Researcher: The surface in question is a helix of Lachnospiraceae thiamine diphosphokinase, along with the loops, strands and helix end beside it. The design meant to cover it is a 63-residue minibinder.

The target sequence is MKHFFIIAGGKIEDAFAIEVLKGFAEKTVIAADSGMEFLRRNEIVPQVIIGDFDSVSKETLEWFQKKEGIVWHRLNPQKDDTDTEFALRLAISMGAECITVLGGTGSRLDHVLGNIELLGIGLELGVEIELLDANNRIRMTDNGMVLKKEEQFGKYVSLIPYTAQVEHLYLAGFKYPLADYCLKGFCSIGVSNEITEEQAEITFENGILIVIESRDDAAMADES

The starting binder is NEIVEELLERFESWVLTDDDEHSIKQVKQSYPVLDDVEDEEEKKKYKKRFDAALDFLEFRARR

Predicted structure:
């Protein structure tokens, strides 16, 4: 099994998340804590459930406890903010090649920033990890990426340096190209770029980038 | 490779159990088996699986 989904406790737009899950016939689903509530209301049975369960309703817990074959990892209640880290490391140990986190955004900003930090586990262990919601696809890279316009997640591509700087940055096929540029922190260069050619390429030699593909809500996009 | 695949099956069993100290030692002692894998791409894939198993077991043991 190659593609894993982690259902975390942040806000999830059900129609979007269900459409994403339906796109993968072969997948492994791990529920983290209150992410169980999304799965319960949509009657989706995960392979693994992780958490302390303090924020999960008794009815939801009992519904899953009646299911056969679920592996349970009960965690220390005083470490709630590590449930996503536990799930990520477990997924990778189970052979994940690609991990999508749903519900890793849409909560307190400190939790969201912490989850973005955890994307670095994928760099260390050689696994592709993304945070995904209806408006954002968030990834981390230490060697760049190629984006095809026909497959773009949304209109915008934003680059945030995770390291103090990103050296020898090249952006080709974008509205705002760059050549041999040193992208430094504490500036907004790289935010809200757009793919303009059939294929766009991000390359650099040193550093780590957070890459956010994003889009406005459909109602707001209509007002252009 | 049958030997590597058998080790990976054991690692998967260990990540689903709670005997971390013994499992960590066994994973560490198993790395030399990878030297027998001839295909470099396959060797890299196996090594990632060994590294991932060890990472999780050490992470869980620290909790």
């Amino acid at each position: 099994m190659k593609h894993f989904f982690i259902i975390a406790g942040g806000k999830i737009e059900d129609a979007f998340a269900i459409e994403v899950l339906k796109g993968f016939a072969e997948k492994t689903v791990i529920a983290a804590d209150s992410g169980m509530e999304f799965l319960r209301r949509n009657e989706i049975v995960p392979q693994v459930i992780i958490g302390d369960f303090d924020s999960v309703s008794k009815e939801t817990l009992e519904w899953f406890q009646k299911k056969e074959g679920i592996v349970w990892h009960r965690l220390n209640p005083q470490k709630d903010d590590t449930d996503t880290e536990f799930a990520l490391r477990l997924a990778i140990s189970m052979g994940a090649e690609c991990i999508t986190v749903l519900g890793g955004t849409g909560s307190r900003l400190d939790h969201v920033l912490g989850n973005i930090e955890l994307l670095g586990i994928g760099l260390e262990l050689g696994v592709e990890i993304e945070l995904l919601d209806a408006n954002n696809r968030i990834r981390m890279t230490d060697n760049g990426m190629v984006l095809k316009k026909e497959e773009q997640f949304g209109k915008y591509v934003s680059l945030i340096p995770y390291t103090a700087q990103v050296e020898h940055l090249y952006l080709a096929g974008f509205k705002y190209p760059l050549a041999d540029y040193c992208l430094k922190g504490f500036c907004s260069i790289g935010v809200s770029n757009e793919i303009t050619e059939e294929q766009a390429e991000i390359t650099f030699e040193n550093g780590i980038l957070i890459v956010i593909e994003s889009r406005d809500d459909a109602a707001m996009a209509d007002e252009s | 490779n049958e030997i590597v695949e058998e080790l990976l099956e054991r690692f998967e069993s260990w990540v689903l159990t709670d005997d971390d100290e013994h499992s960590i030692k066994q994973v560490k002692q198993s790395y030399p088996v990878l030297d027998d894998v001839e295909d470099e791409e396959e060797k890299k894939k196996y090594k990632k699986r060994f590294d991932a198993a060890l990472d999780f077991l050490e992470f869980r043991a620290r909790r």

Modeller: All the structures and outcomes I describe are computed rather than measured, so real binding may differ. Each variant is built on and compared with the template, meaning the best design so far.

Researcher: Take p.Phe56Leu, in the binder's third helix. Is it predicted to be the better binder?

Modeller: The starting design has no reliable placement on the target, so Phe56 has no assignable partners. The variant is predicted worse, and its placement is also uncertain. Leucine stays hydrophobic, so the ring's size or shape may matter.

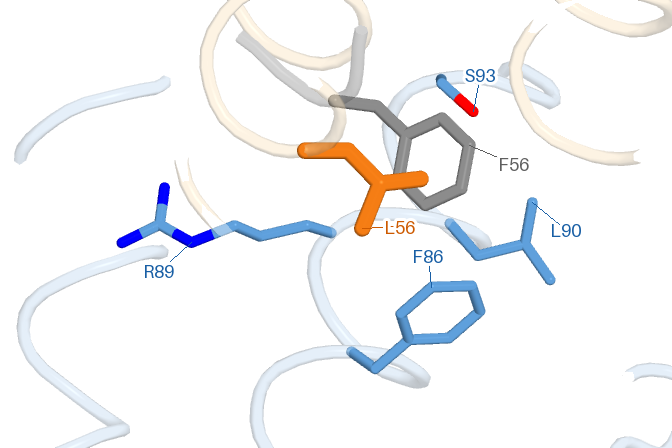
Binder p.Phe56Leu, with the old side chain gray, the new one orange, and target Phe86, Arg89, Leu90 and Ser93 blue. Only one of the repeated predictions is pictured each time, with dashes for its possible hydrogen bonds; the text goes by what most predictions agree on, which may be fewer bonds.

Researcher: How should p.Phe56Asn, a polar replacement for the same ring, rank against the template?

Modeller: Below it in predicted binding, again without a settled pose. A small amide seems no substitute for phenylalanine either.

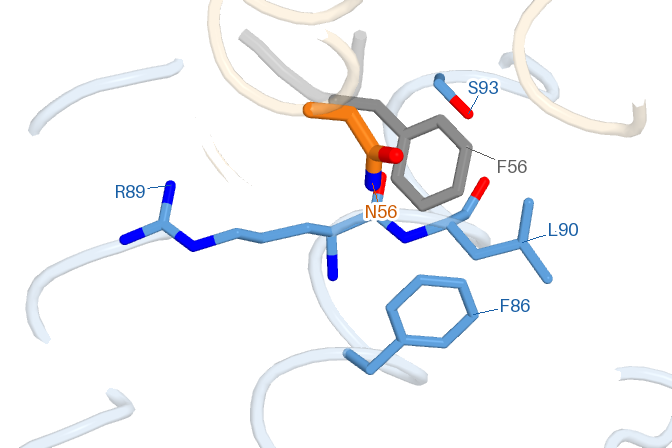
Binder p.Phe56Asn with target Phe86, Arg89, Leu90 and Ser93.

Researcher: Is p.Phe59Arg, one turn along, a stronger binder?

Modeller: The partners of Phe59 are equally uncertain, and the variant is predicted weaker. It swaps a ring for a flexible, charged chain, but there is no dependable pose to explain the loss.

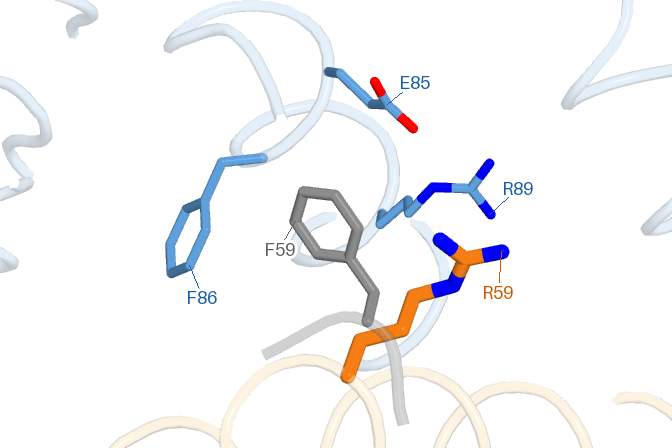
Binder p.Phe59Arg with target Glu85, Phe86 and Arg89.

Researcher: What is the expected outcome of p.Glu12Gln, in the first helix?

Modeller: Glu12 has no contacts I can trust. Binding is predicted to improve, and this becomes the template. The binder now takes a defined position, with Gln12 grazing target Met94. The two side chains are similar in shape, so losing the negative charge is the likely benefit.

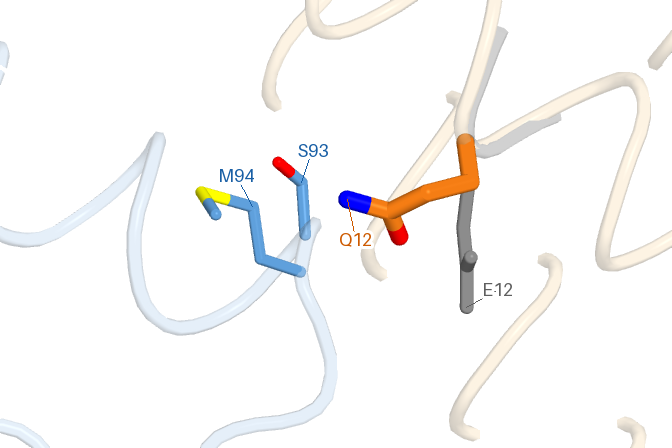
Binder p.Glu12Gln with target Ser93 and Met94.

Researcher: What happens to binding when p.Gln12Lys replaces that glutamine beside target Met94?

Modeller: It is expected to stay put, so Gln12 remains. Lysine rests against Met94 but approaches the like charge of target Lys2. Binder Val15 gains contact with target Leu90, while binder Asp55 loses target Leu125. These effects may cancel.

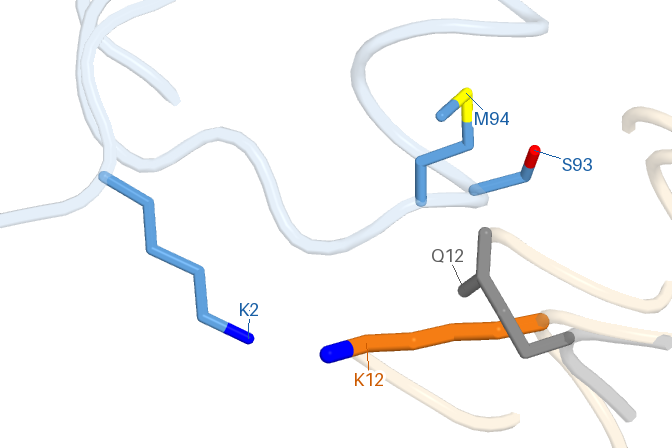
Binder p.Gln12Lys with target Lys2, Ser93 and Met94.

Researcher: Is p.Phe59Tyr predicted to bind better?

Modeller: In this template, Phe59 lies against target Asp81, Glu85, Phe86 and Arg89. The variant is predicted comparable, and Phe59 stays. Tyrosine loses Asp81, keeps the others and hydrogen bonds to the Phe86 backbone. The shared ring probably does most of the work.

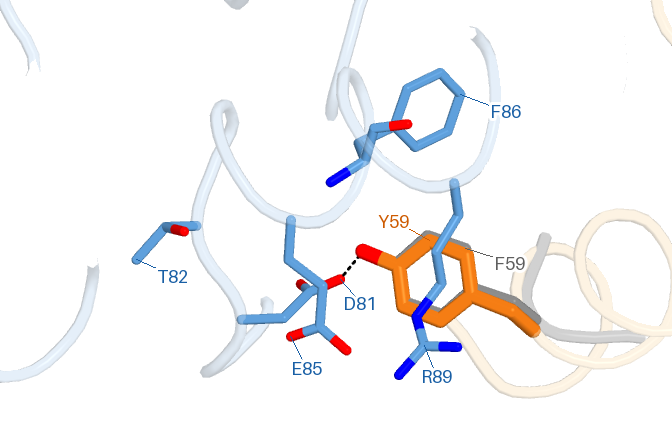
Binder p.Phe59Tyr with target Asp81, Thr82, Glu85, Phe86 and Arg89.

Researcher: Where does p.Ala52Gly, in the third helix, rank?

Modeller: Ala52 sits against target Ile92. The variant ranks above the template in predicted binding and replaces it. Glycine only brushes target Ile92 and Ser93, and binder Leu16 loses contact with target Val71. Glycine usually costs helix stability, and these contacts don't explain the gain.

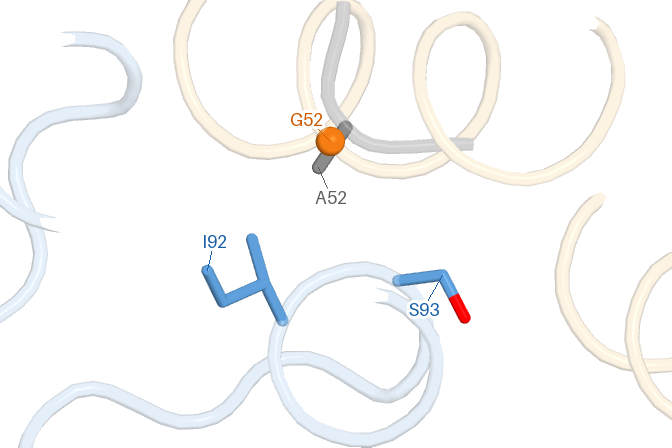
Binder p.Ala52Gly with target Ile92 and Ser93.

Researcher: Does p.Lys43Arg, earlier in that helix, make a stronger binder?

Modeller: Lys43 has no lasting contact with the target. Predicted binding is equivalent, so lysine stays. Arginine keeps the charge and likewise finds no partner, though binder Gln12 gains a hydrogen bond to the target's Ser93 backbone.

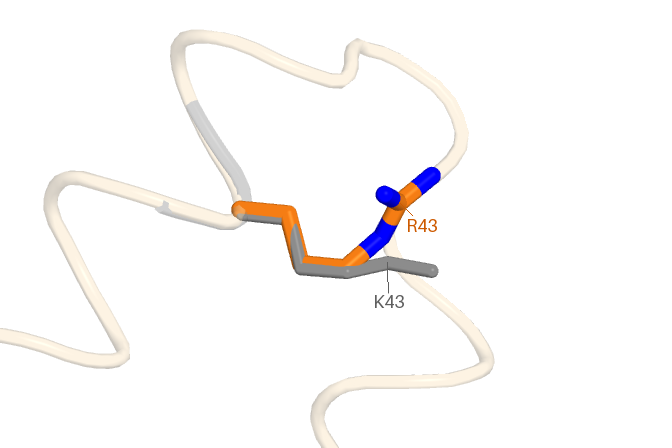
Binder p.Lys43Arg, with no target residue near enough to draw.

Researcher: What should I expect from p.Gly52Ser, where glycine skims target Ile92 and Ser93?

Modeller: Diminished binding is predicted, so Gly52 stays. Serine leans on Ile92 much as alanine does. A short side chain may alter how the helix seats without adding enough in return.

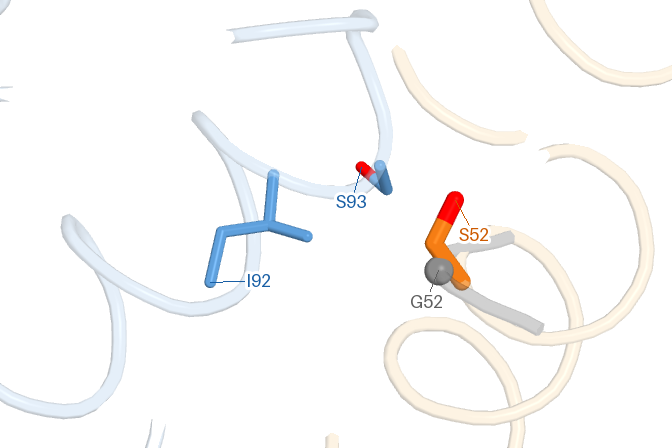
Binder p.Gly52Ser with target Ile92 and Ser93.

Researcher: What happens to binding with p.Val15Leu, in the first helix?

Modeller: Val15 touches target Ser93. Predicted binding goes up, and Leu15 is carried forward. It also touches Ser93, while binder Gln12 gains a hydrogen bond to that residue's backbone. The same bond brings no clear benefit in p.Lys43Arg, so leucine's reach or stronger helix preference may matter more.

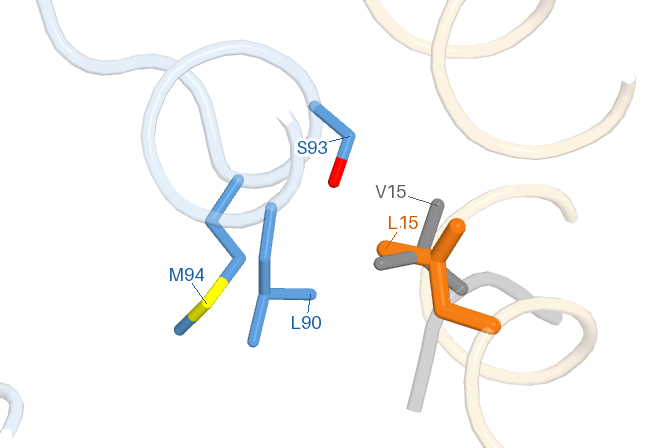
Binder p.Val15Leu with target Leu90, Ser93 and Met94.

Researcher: Is p.Leu57Phe, in the third helix, predicted to be the better binder?

Modeller: Leu57 makes no persistent target contact. The variant is predicted better and becomes the template. Phe57 has no regular target partner either, but binder Leu15 shifts from target Ser93 to Leu90, and binder Arg63 loses a backbone hydrogen bond to target Lys79. The effect may be indirect, through packing between the binder's helices.

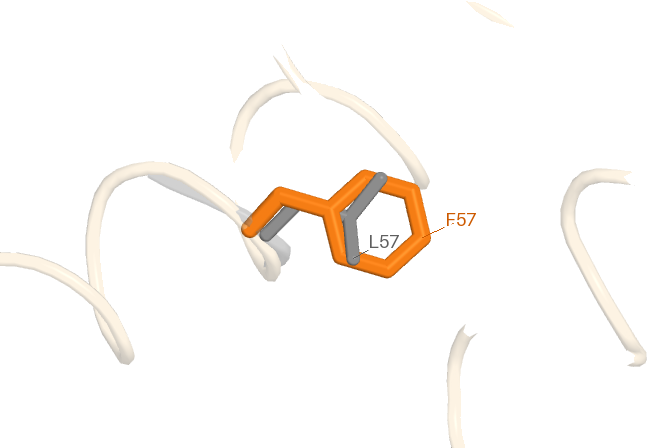
Binder p.Leu57Phe, with no target residue close enough to show.

Researcher: How does p.Arg49Val, in the same helix, rank?

Modeller: Arg49 lies against target Gly95, near the positive charge of target Lys2. Predicted binding falls below the template's, so arginine stays. Valine loses hold of the target, although binder Arg63 regains its bond to target Lys79. Lost packing and valine's poorer fit to helices may outweigh any relief from repulsion.

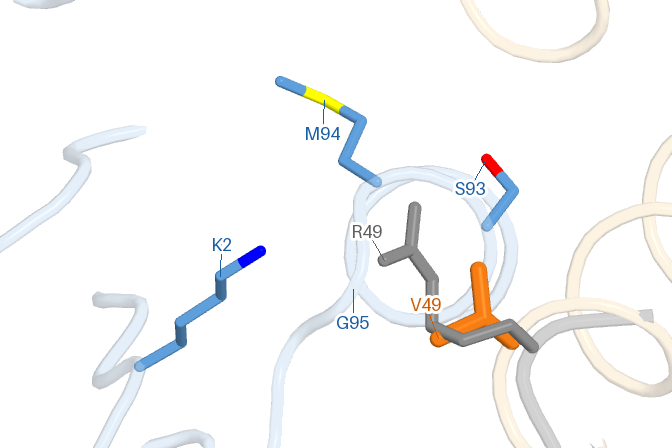
Binder p.Arg49Val with target Lys2, Ser93, Met94 and Gly95.

Researcher: Is p.Leu15Phe, replacing the leucine on target Leu90, a stronger binder?

Modeller: No, it is predicted far weaker, and Leu15 stays. The ring touches target Leu90, Ser93 and Met94, but binder Gln12 loses its hydrogen bond to Ser93. Despite the wider contact, phenylalanine may be too bulky for a space that suits leucine.

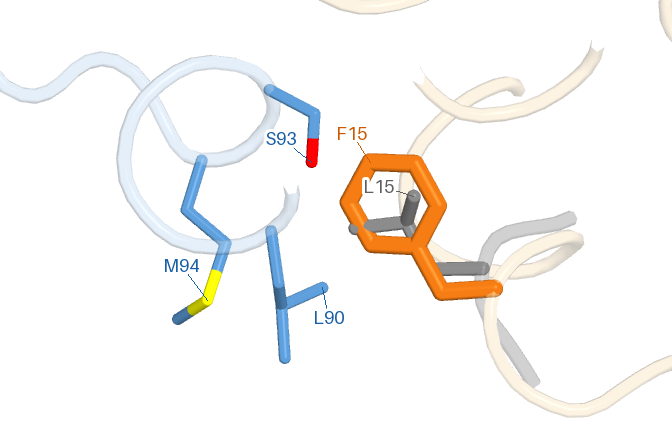
Binder p.Leu15Phe with target Leu90, Ser93 and Met94.

Researcher: What is the expected outcome of p.Trp14Phe, next door?

Modeller: Trp14 has no consistent target partner. Binding is expected to be unchanged, so tryptophan remains. Phenylalanine has no such partner either, which probably explains why the smaller ring is tolerated.

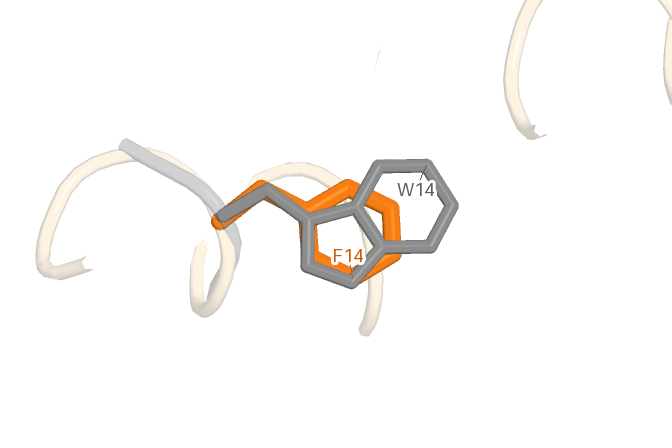
Binder p.Trp14Phe, with no target residue within drawing range.

Researcher: What happens to binding with p.Phe56Ser?

Modeller: Phe56 now nestles among target Phe86, Arg89, Leu90 and Ser93. Predicted binding drops sharply, and the binder can no longer be placed reliably. Serine presumably cannot cover the largely nonpolar patch under the ring, which fits the losses with leucine and asparagine. Phe56 stays.

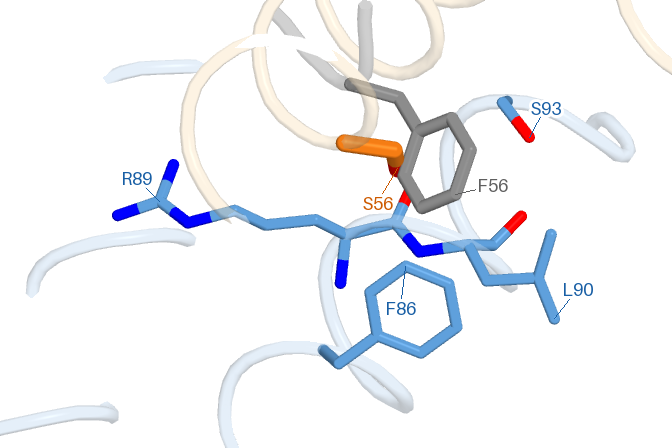
Binder p.Phe56Ser with target Phe86, Arg89, Leu90 and Ser93.

Researcher: How should p.Gly52His rank, given glycine's light touch on target Ile92 and Ser93?

Modeller: Level with the template in predicted binding, so glycine remains. Histidine contacts target Ile92 and Leu125 and hydrogen bonds to the Leu125 backbone. A large residue can therefore fit, and its extra reach may repay a cost that alanine and serine cannot.

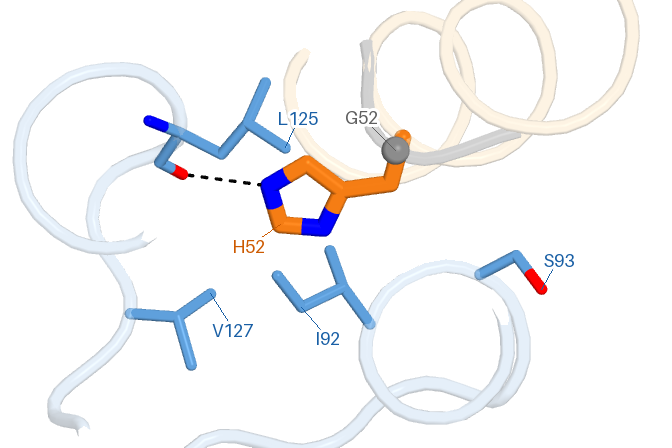
Binder p.Gly52His with target Ile92, Ser93, Leu125 and Val127.

Researcher: Does p.Arg63Thr, at the binder's C-terminus, strengthen binding?

Modeller: Arg63 rests on target Gln78 and Phe86. The prediction is equivalent binding, and the template stands. Threonine gives up those contacts, suggesting that they contribute little.

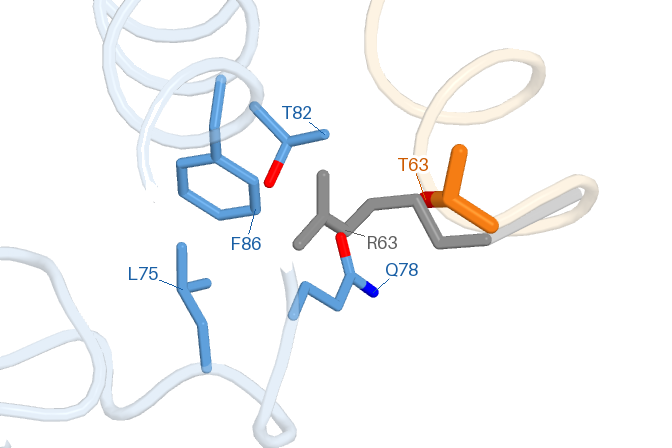
Binder p.Arg63Thr with target Leu75, Gln78, Thr82 and Phe86.

Researcher: Which design ranks best overall?

Modeller: The one carrying p.Glu12Gln + p.Val15Leu + p.Ala52Gly + p.Leu57Phe. It is predicted to bind far better than the start, with a confidently modelled interface.

Its sequence is NEIVEELLERFQSWLLTDDDEHSIKQVKQSYPVLDDVEDEEEKKKYKKRFDGALDFFEFRARR

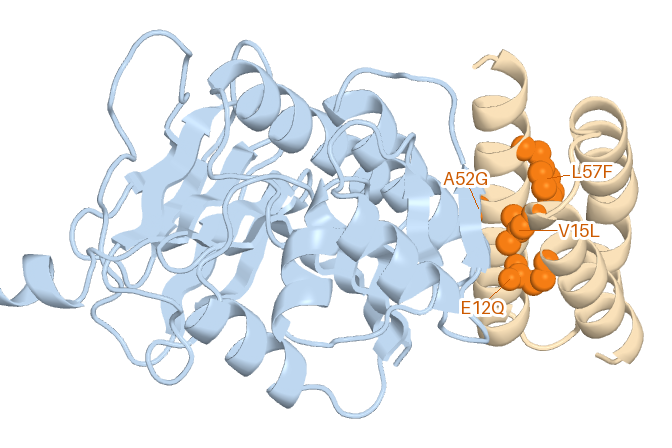
The final complex, with the target pale blue, the binder pale orange and side chains that differ from the start as orange spheres.

Researcher: What does this target want from a binder?

Modeller: The predictions favor aromatic rings against the target helix bearing Phe86, Arg89 and Leu90. Binder position 56 prefers phenylalanine to every replacement tried, and 59 accepts phenylalanine or tyrosine. Nearby, binder Asp55 forms a salt bridge with target Arg89, and binder Lys48 hydrogen bonds to the target's Gly126 backbone, though no variant tests either.

On the binder's first helix, they favor leucine at 15 against target Leu90, and glutamine or lysine over glutamate at 12. On its third, they favor arginine at 49, glycine or histidine at 52, and phenylalanine at 57, probably as indirect support. Positions 14, 43 and 63 tolerate the mutations tried.

The binder residues to avoid, by these predictions, are arginine at 59, valine at 49, alanine or serine at 52, and above all phenylalanine at 15 or serine at 56.